Engineer: The site on this bacterial DUF5666 domain-containing protein mixes leucines and aromatic rings with acidic and basic side chains, many on loops. A binder has to cover the greasy parts without burying charges unpartnered. Ours is a nanobody, and both chains are numbered sequentially, with no antibody scheme.

The target is: MRRALAIASALILPSAAFAHHSAIRFDLTIRDNRVSGIVKEWEPANPHTKIVLEITDEKGTRDVEFEGHSRNNYYRGGWRDGMVKVGDKITLIAAPTRDGSDGGYALGVITADGTRF

The starting nanobody is: QVQLVESGGGLVQAGGSLRLSCAASGFTGIILVRYWYRQAPGKEREWVAAIDTDTGRTRYADSVKGRFTISRDNAKNTVYLQMNSLKPEDTAVYYCNVLSLDVLGEIEEYWGQGTQVTVSA

Modelled complex:
């Protein structure tokens, strides 16, 4: 019974392997890097949330995609529907890419009103 | 069941050394990064050190650089914190903290129960 229900898990090795590859891209030893921008996309999902911010810095203004925690993880951390909307200015606590390219892994989110999840 | 068990805490005189250990068990996924945090009475929990379990890259808080060394033994699924030249301000409960990747591809965070370190003047 339980093995039949877990068939998808055992046969979904590629998704675990893909998640491992994503985690390798990011320097998770860095917990104090903050990135602010205007929300262009917020798509909470399992296993990862998609976040796109419009960022303005020395390189100019551009859209940058971040991976975030699962919808379930953010919910346990206090996130609820409506807290993040397109057009909001938010700050990510983001582990940067190892190679210095745009992007990162959002270990935390700070909303415009200072709510943290 | 996931467990993180810290050990090696105790009472030591200023200038002394201690080695903390954190053994991890019950993880069905991959441990990505291991951290040490500490919390002194009446203060917020603060990050101390990190080690990437795949690459071995380490990072330290400025307050402990040159005195503390994080290391790992992947075969024992254990991380260590060697604490040298201890000061009274290092007195705290030290916590093991882990980010892991589970079989569903989610990154999860786990905390140990803590071990007390007391440094007397």
């Amino acid at each position: 019974m339980r093995r039949a229900l877990a068939i998808a898990s055992a046969l979904i090795l590629p998704s675990a392997a893909f998640a491992h590859h994503s985690a390798i891209r990011f320097d998770l030893t860095i917990r104090d890097n903050r990135v602010s921008g205007i929300v262009k996309e917020w798509e909470p999902a399992n296993p990862h949330t998609k976040i796109v911010l419009e960022i303005t810095d020395e390189k100019g203004t551009r859209d940058v995609e971040f991976e975030g925690h699962s919808r379930n993880n953010y919910y346990r951390g206090g996130w609820r529907d409506g807290m993040v909307k397109v057009g909001d200015k938010i700050t990510l606590i983001a582990a940067p890419t190892r190679d210095g390219s745009d992007g990162g892994y959002a270990l935390g989110v700070i909303t415009a009103d200072g709510t943290r999840f | 069941q996931v467990q993180l068990v810290e050990s090696g805490g105790g009472l030591v005189q200023a200038g002394g050394s201690l080695r903390l250990s954190c053994a991890a068990s019950g993880f069905t996924g991959i441990i990505l990064v291991r951290y040490w945090y500490r919390q002194a009475p009446g203060k917020e929990r603060e990050w101390v050190a990190a080690i990437d379990t795949d690459t071995g890259r380490t990072r330290y808080a400025d307050s402990v650089k040159g005195r503390f060394t994080i290391s790992r033994d992947n075969a024992k699924n254990t991380v260590y914190l060697q604490m040298n030249s201890l000061k009274p301000e290092d007195t705290a409960v030290y916590y093991c903290n882990v980010l892991s990747l589970d079989v569903l591809g989610e990154i999860e965070e786990y905390w140990g129960q803590g071990t007390q370190v007391t440094v007397s003047a």

How do they meet?

Analyst: All structures and binding effects here come from computation, not measurement. The binder's CDR1 lies against target L28 and T29, while in CDR2, D52 pairs with target R98, and R57 and R59 with target D27. CDR3 reaches target residues including H20, P47, H48, S70 and Y105. This design is our first baseline, the best so far, against which a round is judged.

Engineer: What does L99->R + E109->D do in CDR3?

Analyst: It is predicted to bind worse. Binder L99 rests on target L28, whereas arginine lies against target L107. The shorter D109 loses the salt bridge to target R31. Either loss could account for the result.

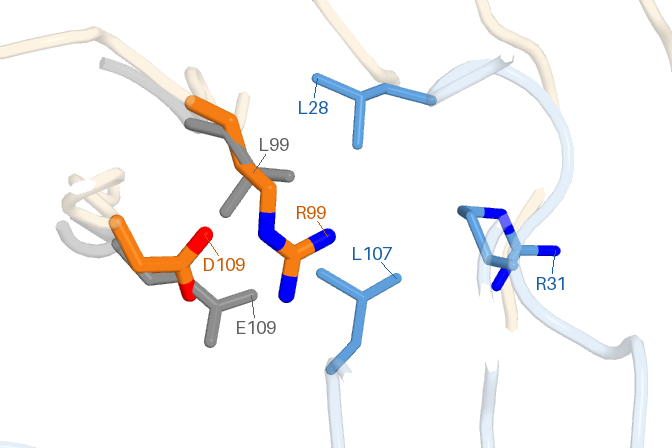
L99->R + E109->D near target L28, R31 and L107, with old side chains gray, new ones orange and target residues blue. Dashes in these pictures mark polar contacts in a single prediction; the text goes by what most predictions agree on, which may be fewer bonds.

Engineer: And I30->A in CDR1, with G105->Y + E106->Y in CDR3?

Analyst: That is predicted to be damaging. The pose shifts, and binder positions 30 and 101 both leave target H20. Tyrosine at binder 105 loses the backbone hydrogen bond to target H48, while Y106 covers target N46, P47 and S70 but no longer bonds to S70. The added bulk seems a poor substitute for those bonds.

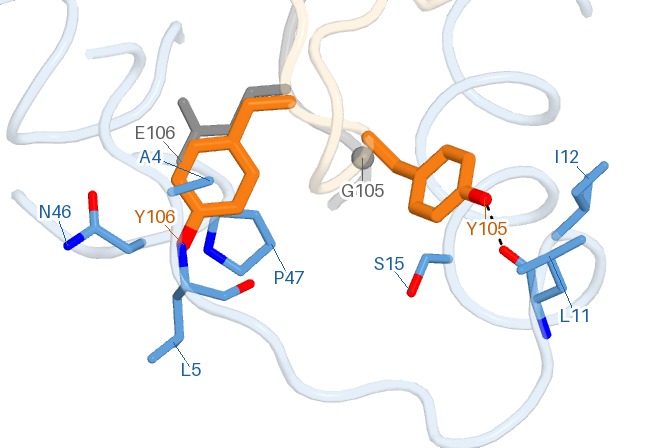
G105->Y + E106->Y, with target I12, N46 and P47.

Engineer: What about V33->I + R59->G + L101->E, one in each CDR?

Analyst: Predicted binding is far worse. Binder I33 keeps valine's partners, but glycine at 59 gives up the salt bridge to target D27 and the hydrogen bond to T29, plausibly the main cost. E101 trades target A19 and H20 for a hydrogen bond to S22. In the shifted pose, binder E109 also loses target R31.

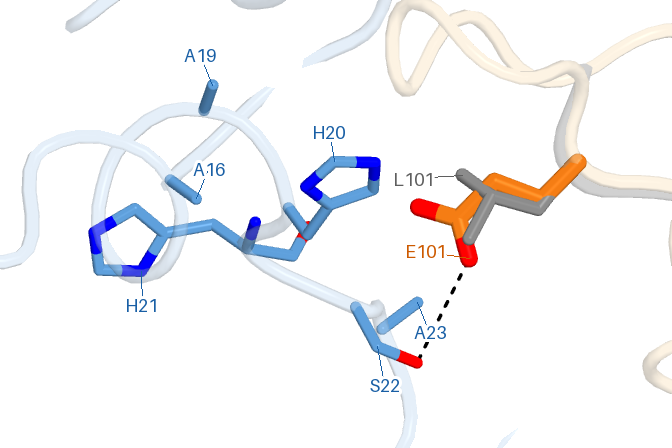
L101->E beside target A19, H20 and S22.

Engineer: How does A50->G + D52->E + L101->Y fare?

Analyst: It is predicted to be very damaging. In CDR2, G50 lacks the methyl group that touched target T29. E52 still pairs with target R98, but its longer reach brings it near target D27, where repulsion is likely. In CDR3, Y101 bonds to the backbone of target S22, and G105 loses its bond to target H48.

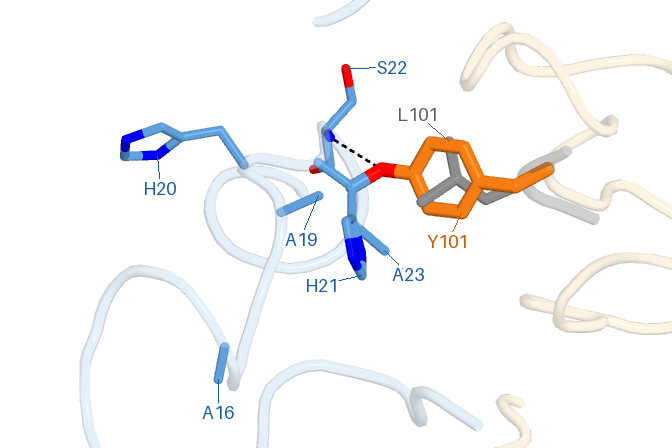
L101->Y with target A19, H20 and S22.

Engineer: Next is N97->H + G105->D, both in CDR3.

Analyst: This pair is predicted to bind better and becomes the baseline. Binder H97, like asparagine, only grazes target R31. D105 keeps the backbone bond to target H48 and adds packing against it. The pose shifts, so binder I107 gains target A23, E109 exchanges target R31 for H69, and L101 leaves target A19 and H20. The closer fit at H48 may help, though neither change is isolated.

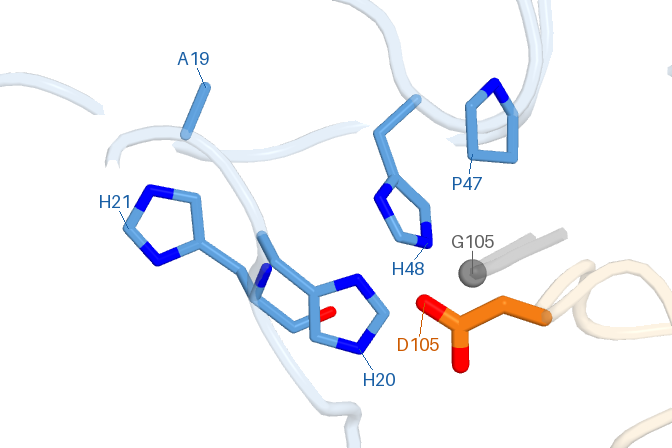
G105->D near target H20, P47 and H48.

Engineer: From there, what of L32->T + Y35->F + E109->A?

Analyst: It is predicted to bind much worse. In CDR1, T32 hardly reaches target L28, which leucine covered, and F35 lacks the hydroxyl that bonded to that residue's backbone. In CDR3, A109 cannot hydrogen-bond to target H69. New packing on L28 by binder L99 and I107 apparently fails to compensate.

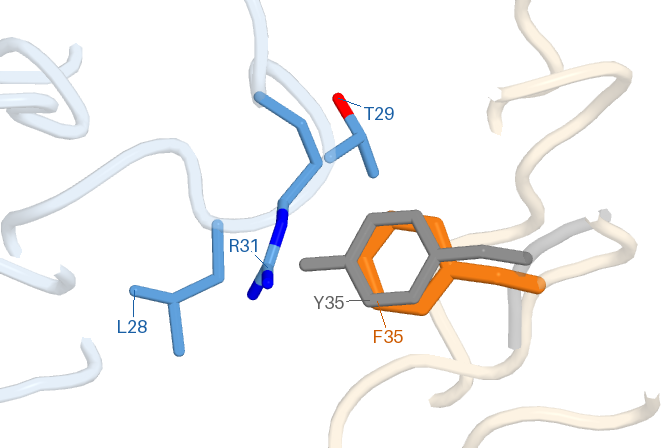
Y35->F beside target L28, T29 and R31.

Engineer: Suppose the phenylalanine comes as Y35->F + H97->N + E109->D.

Analyst: That is predicted to be tolerated, with binding about level, so the baseline stays. Binder F35 again loses the bond to target L28, but N97 hydrogen-bonds to target R31, and D109 leaves target H69 for a salt bridge to the same arginine. These may offset the losses, which include binder R57's pairing with target D27. The hydroxyl looks dispensable in this company.

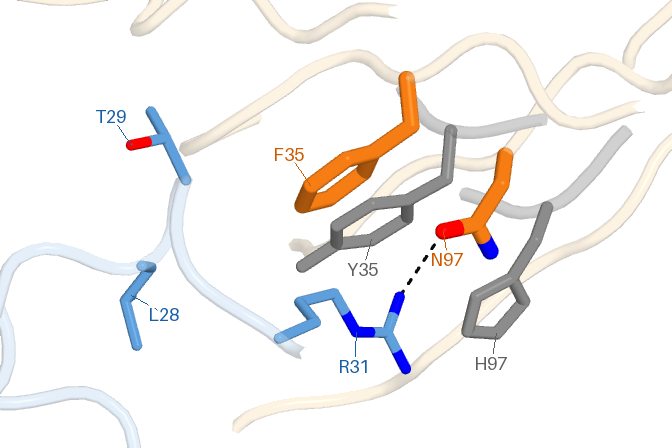
Y35->F + H97->N with target L28, T29 and R31.

Engineer: What happens with L32->Q + D52->Y + E106->Q, across the three CDRs?

Analyst: The prediction is for far worse binding. Binder Y52 hydrogen-bonds to target F26, D27, L28 and R98, but forfeits the salt bridge to R98. Q32 moves from target L28 to A23, and Q106 keeps glutamate's contacts without its charge. Extra hydrogen bonds may not repay the lost charges and hydrophobic cover.

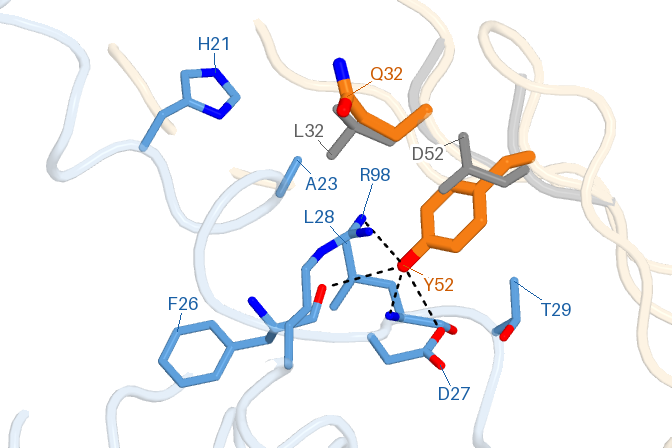
L32->Q + D52->Y near target A23, D27, L28 and R98, with the old binder overlaid on the new pose.

Engineer: And H97->N + I107->M + E108->N within CDR3?

Analyst: Predicted binding is essentially unchanged, and the baseline holds. Binder M107 leaves target H69 but adds S22 and L28. N108 swaps a salt bridge to target R76 for a hydrogen bond to N73, and N97 bonds to target R31. Meanwhile binder L32 slips off target L28, so gains and losses seem to cancel.

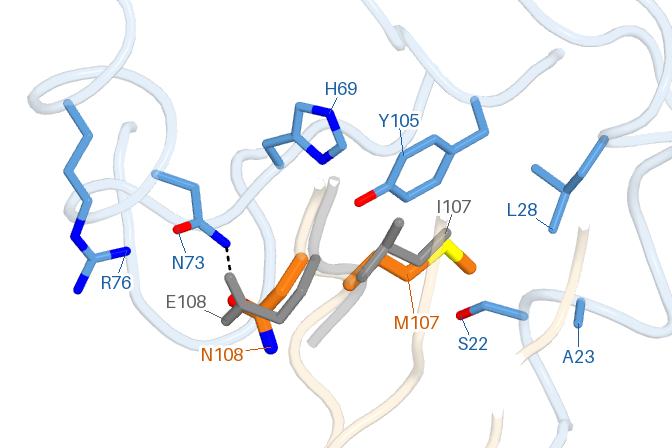
I107->M + E108->N among target A23, L28, N73, R76 and Y105.

Engineer: How about R57->L + D105->G?

Analyst: It is predicted to be damaging. Leucine in CDR2 cannot keep arginine's salt bridge to target D27. Glycine in CDR3 retains the backbone bond to target H48 but loses the packing there. Since that salt bridge also disappears in a tolerated round, I suspect the glycine, without being able to separate them.

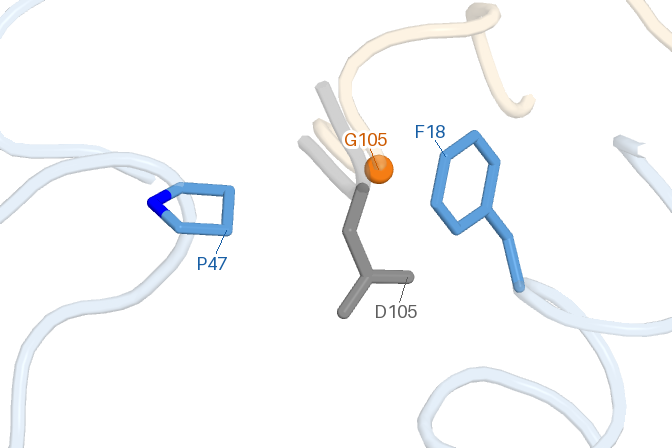
D105->G near target F18 and P47, with the old binder overlaid on the new pose.

Engineer: What comes of H97->N + L104->A + I107->L, all in CDR3?

Analyst: This is predicted to bind worse. Binder positions 97 and 104 make only glancing contact before and after. Leucine at binder 107 keeps target A23, Y105 and the backbone bond to N73, but leaves H69. Packing of binder L32 on target L28 and of D105 on target H48 also goes. Similar losses are tolerated alongside methionine, so the contacts explain little.

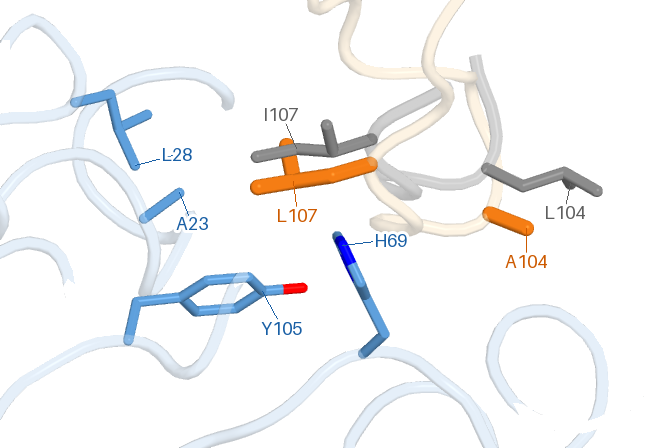
L104->A + I107->L with target A23, L28, H69 and Y105.

Engineer: Then V33->M in CDR1 with E106->L in CDR3?

Analyst: Those are predicted to be severely damaging. Binder M33 still touches target L28 and T29. L106 stays on target P47 but cannot hydrogen-bond to S70 as glutamate does. Elsewhere, binder D52 loses its salt bridge to target R98. Both polar losses are plausible causes.

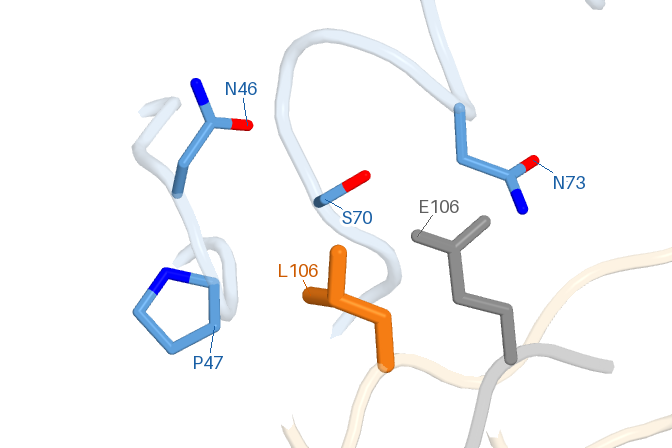
E106->L near target P47, S70 and N73.

Engineer: What about L101->E + I107->L + E108->N in CDR3?

Analyst: The set is predicted to be advantageous, and all three enter the baseline. This time binder L107 reaches target L28 as well as A23 and Y105, and binder L99 settles against target L28 and L107. N108 exchanges target R76 for a hydrogen bond to N73. Position 101, previously out of contact, just brushes target S22 and A23. Fuller hydrophobic packing may be the benefit, but each change has also appeared in a round with no gain, so context matters.

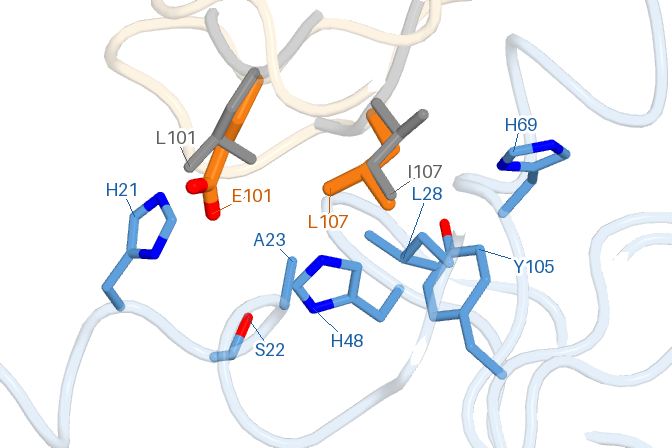
L101->E + I107->L among target S22, A23, L28 and Y105.

Engineer: Now T53->V + D54->G in CDR2, with V103->E in CDR3.

Analyst: That design is predicted to bind better and is carried forward as the baseline. None of these positions holds a steady contact with the target, before or after, so the contacts offer no explanation. Loop shape or longer-range electrostatics could contribute, but that is conjecture.

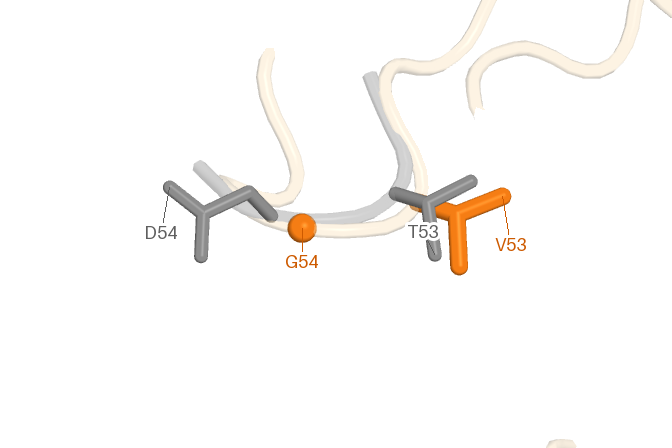
T53->V + D54->G, with no target residue near enough to draw.

Engineer: How does H97->N + E103->A compare?

Analyst: Worse binding is predicted. Either residue at binder 97 hydrogen-bonds to target R31, and neither at 103 has a steady partner. Elsewhere in CDR3, L99 loses target L107 and E109 loses target H69, which suggests an indirect effect on how the loop sits.

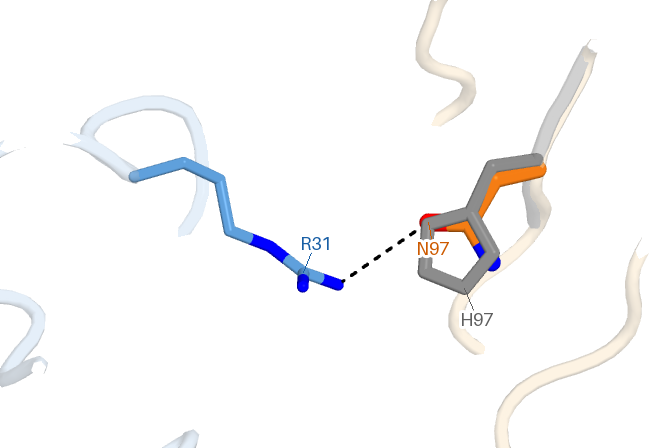
H97->N beside target R31.

Engineer: And R59->K + L107->R + E109->S?

Analyst: It is predicted to be highly damaging. In CDR2, lysine keeps the charge yet loses the salt bridge to target D27 and the hydrogen bond to T29, perhaps because these need arginine's broad guanidinium group. In CDR3, R107 bonds to the backbone of target N73 but abandons A23, L28 and Y105. The short S109 holds neither target R31 nor H69, and the pose shifts.

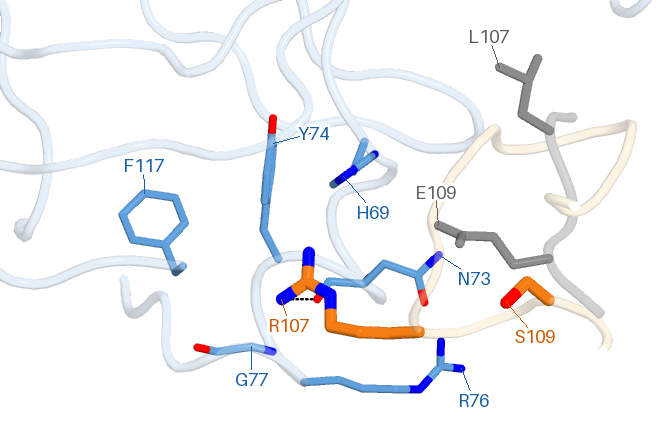
L107->R + E109->S near target H69, N73 and R76, with the old binder overlaid on the new pose.

Engineer: What does R59->L + L99->V + D105->N give?

Analyst: It is predicted to bind far worse. Binder L59 still touches target T29 but has none of arginine's polar bonds. In CDR3, the smaller V99 loses target L28 and L107, and N105 keeps target P47 and H48 while losing H20. Both charge pairing and hydrophobic packing probably suffer.

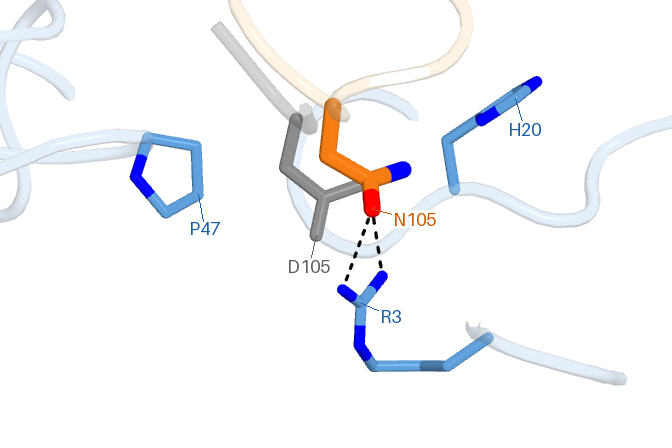
D105->N near target H20 and P47, with the old binder overlaid on the new pose.

Engineer: And L99->M + L104->I + E106->D in CDR3?

Analyst: These are predicted to be very damaging. Binder M99 keeps leucine's partners, and position 104 still only skims target P47. The shorter D106 bonds to target S70 and N73 but comes off P47. Binder H97 loses its bond to target R31, and framework W47 leaves target R31 and D32. Even conservative changes appear able to disturb contacts elsewhere.

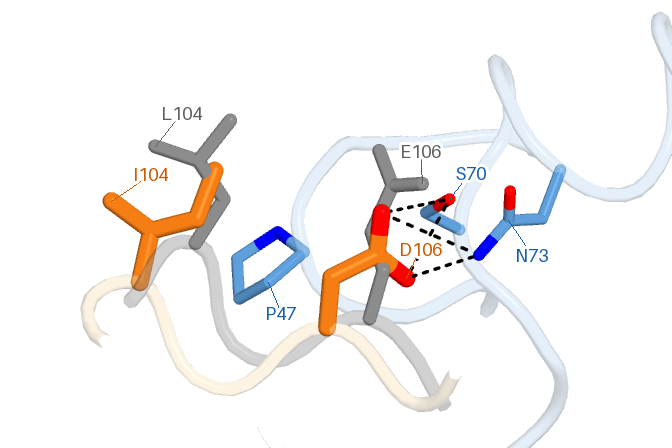
L104->I + E106->D near target P47, S70 and N73, with the old binder overlaid on the new pose.

Engineer: Which design is best overall?

Analyst: The one carrying T53->V + D54->G + N97->H + L101->E + V103->E + G105->D + I107->L + E108->N. It is predicted to bind far better than the start, with a confidently modelled interface.

Its sequence is: QVQLVESGGGLVQAGGSLRLSCAASGFTGIILVRYWYRQAPGKEREWVAAIDVGTGRTRYADSVKGRFTISRDNAKNTVYLQMNSLKPEDTAVYYCHVLSEDELDELNEYWGQGTQVTVSA

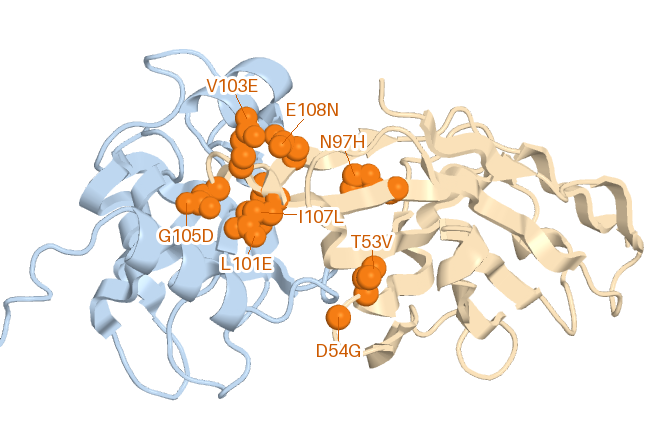
The whole final complex, with the target pale blue, the binder pale orange and side chains that differ from the start as orange spheres.

Engineer: So what does this target want from a binder?

Analyst: The predictions favor hydrophobic packing surrounded by well-matched polar groups, although the changes come in groups and each preference is an inference. Leucines at binder 99 and 107 together cover target A23, L28, Y105 and L107, with isoleucine or methionine also workable at binder 107. Binder V33 and A50 fit against target T29, and an aromatic ring at 35 and framework W47 lie against target R31.

Around that, they favor aspartate at binder 52 for target R98, arginine at 59 for target D27, and an acid at 109 for target R31. CDR3 does best with aspartate at 105 by target H48 and glutamate at 106 spanning target P47 and S70, supported by hydrogen bonds from binder H97 and N108.

The predictions argue against replacing binder D52, R59 or E106, even with close relatives, since every such round is expected to bind worse. They also disfavor arginine at binder 99 or 107, polar residues at 32, and small uncharged ones at 109.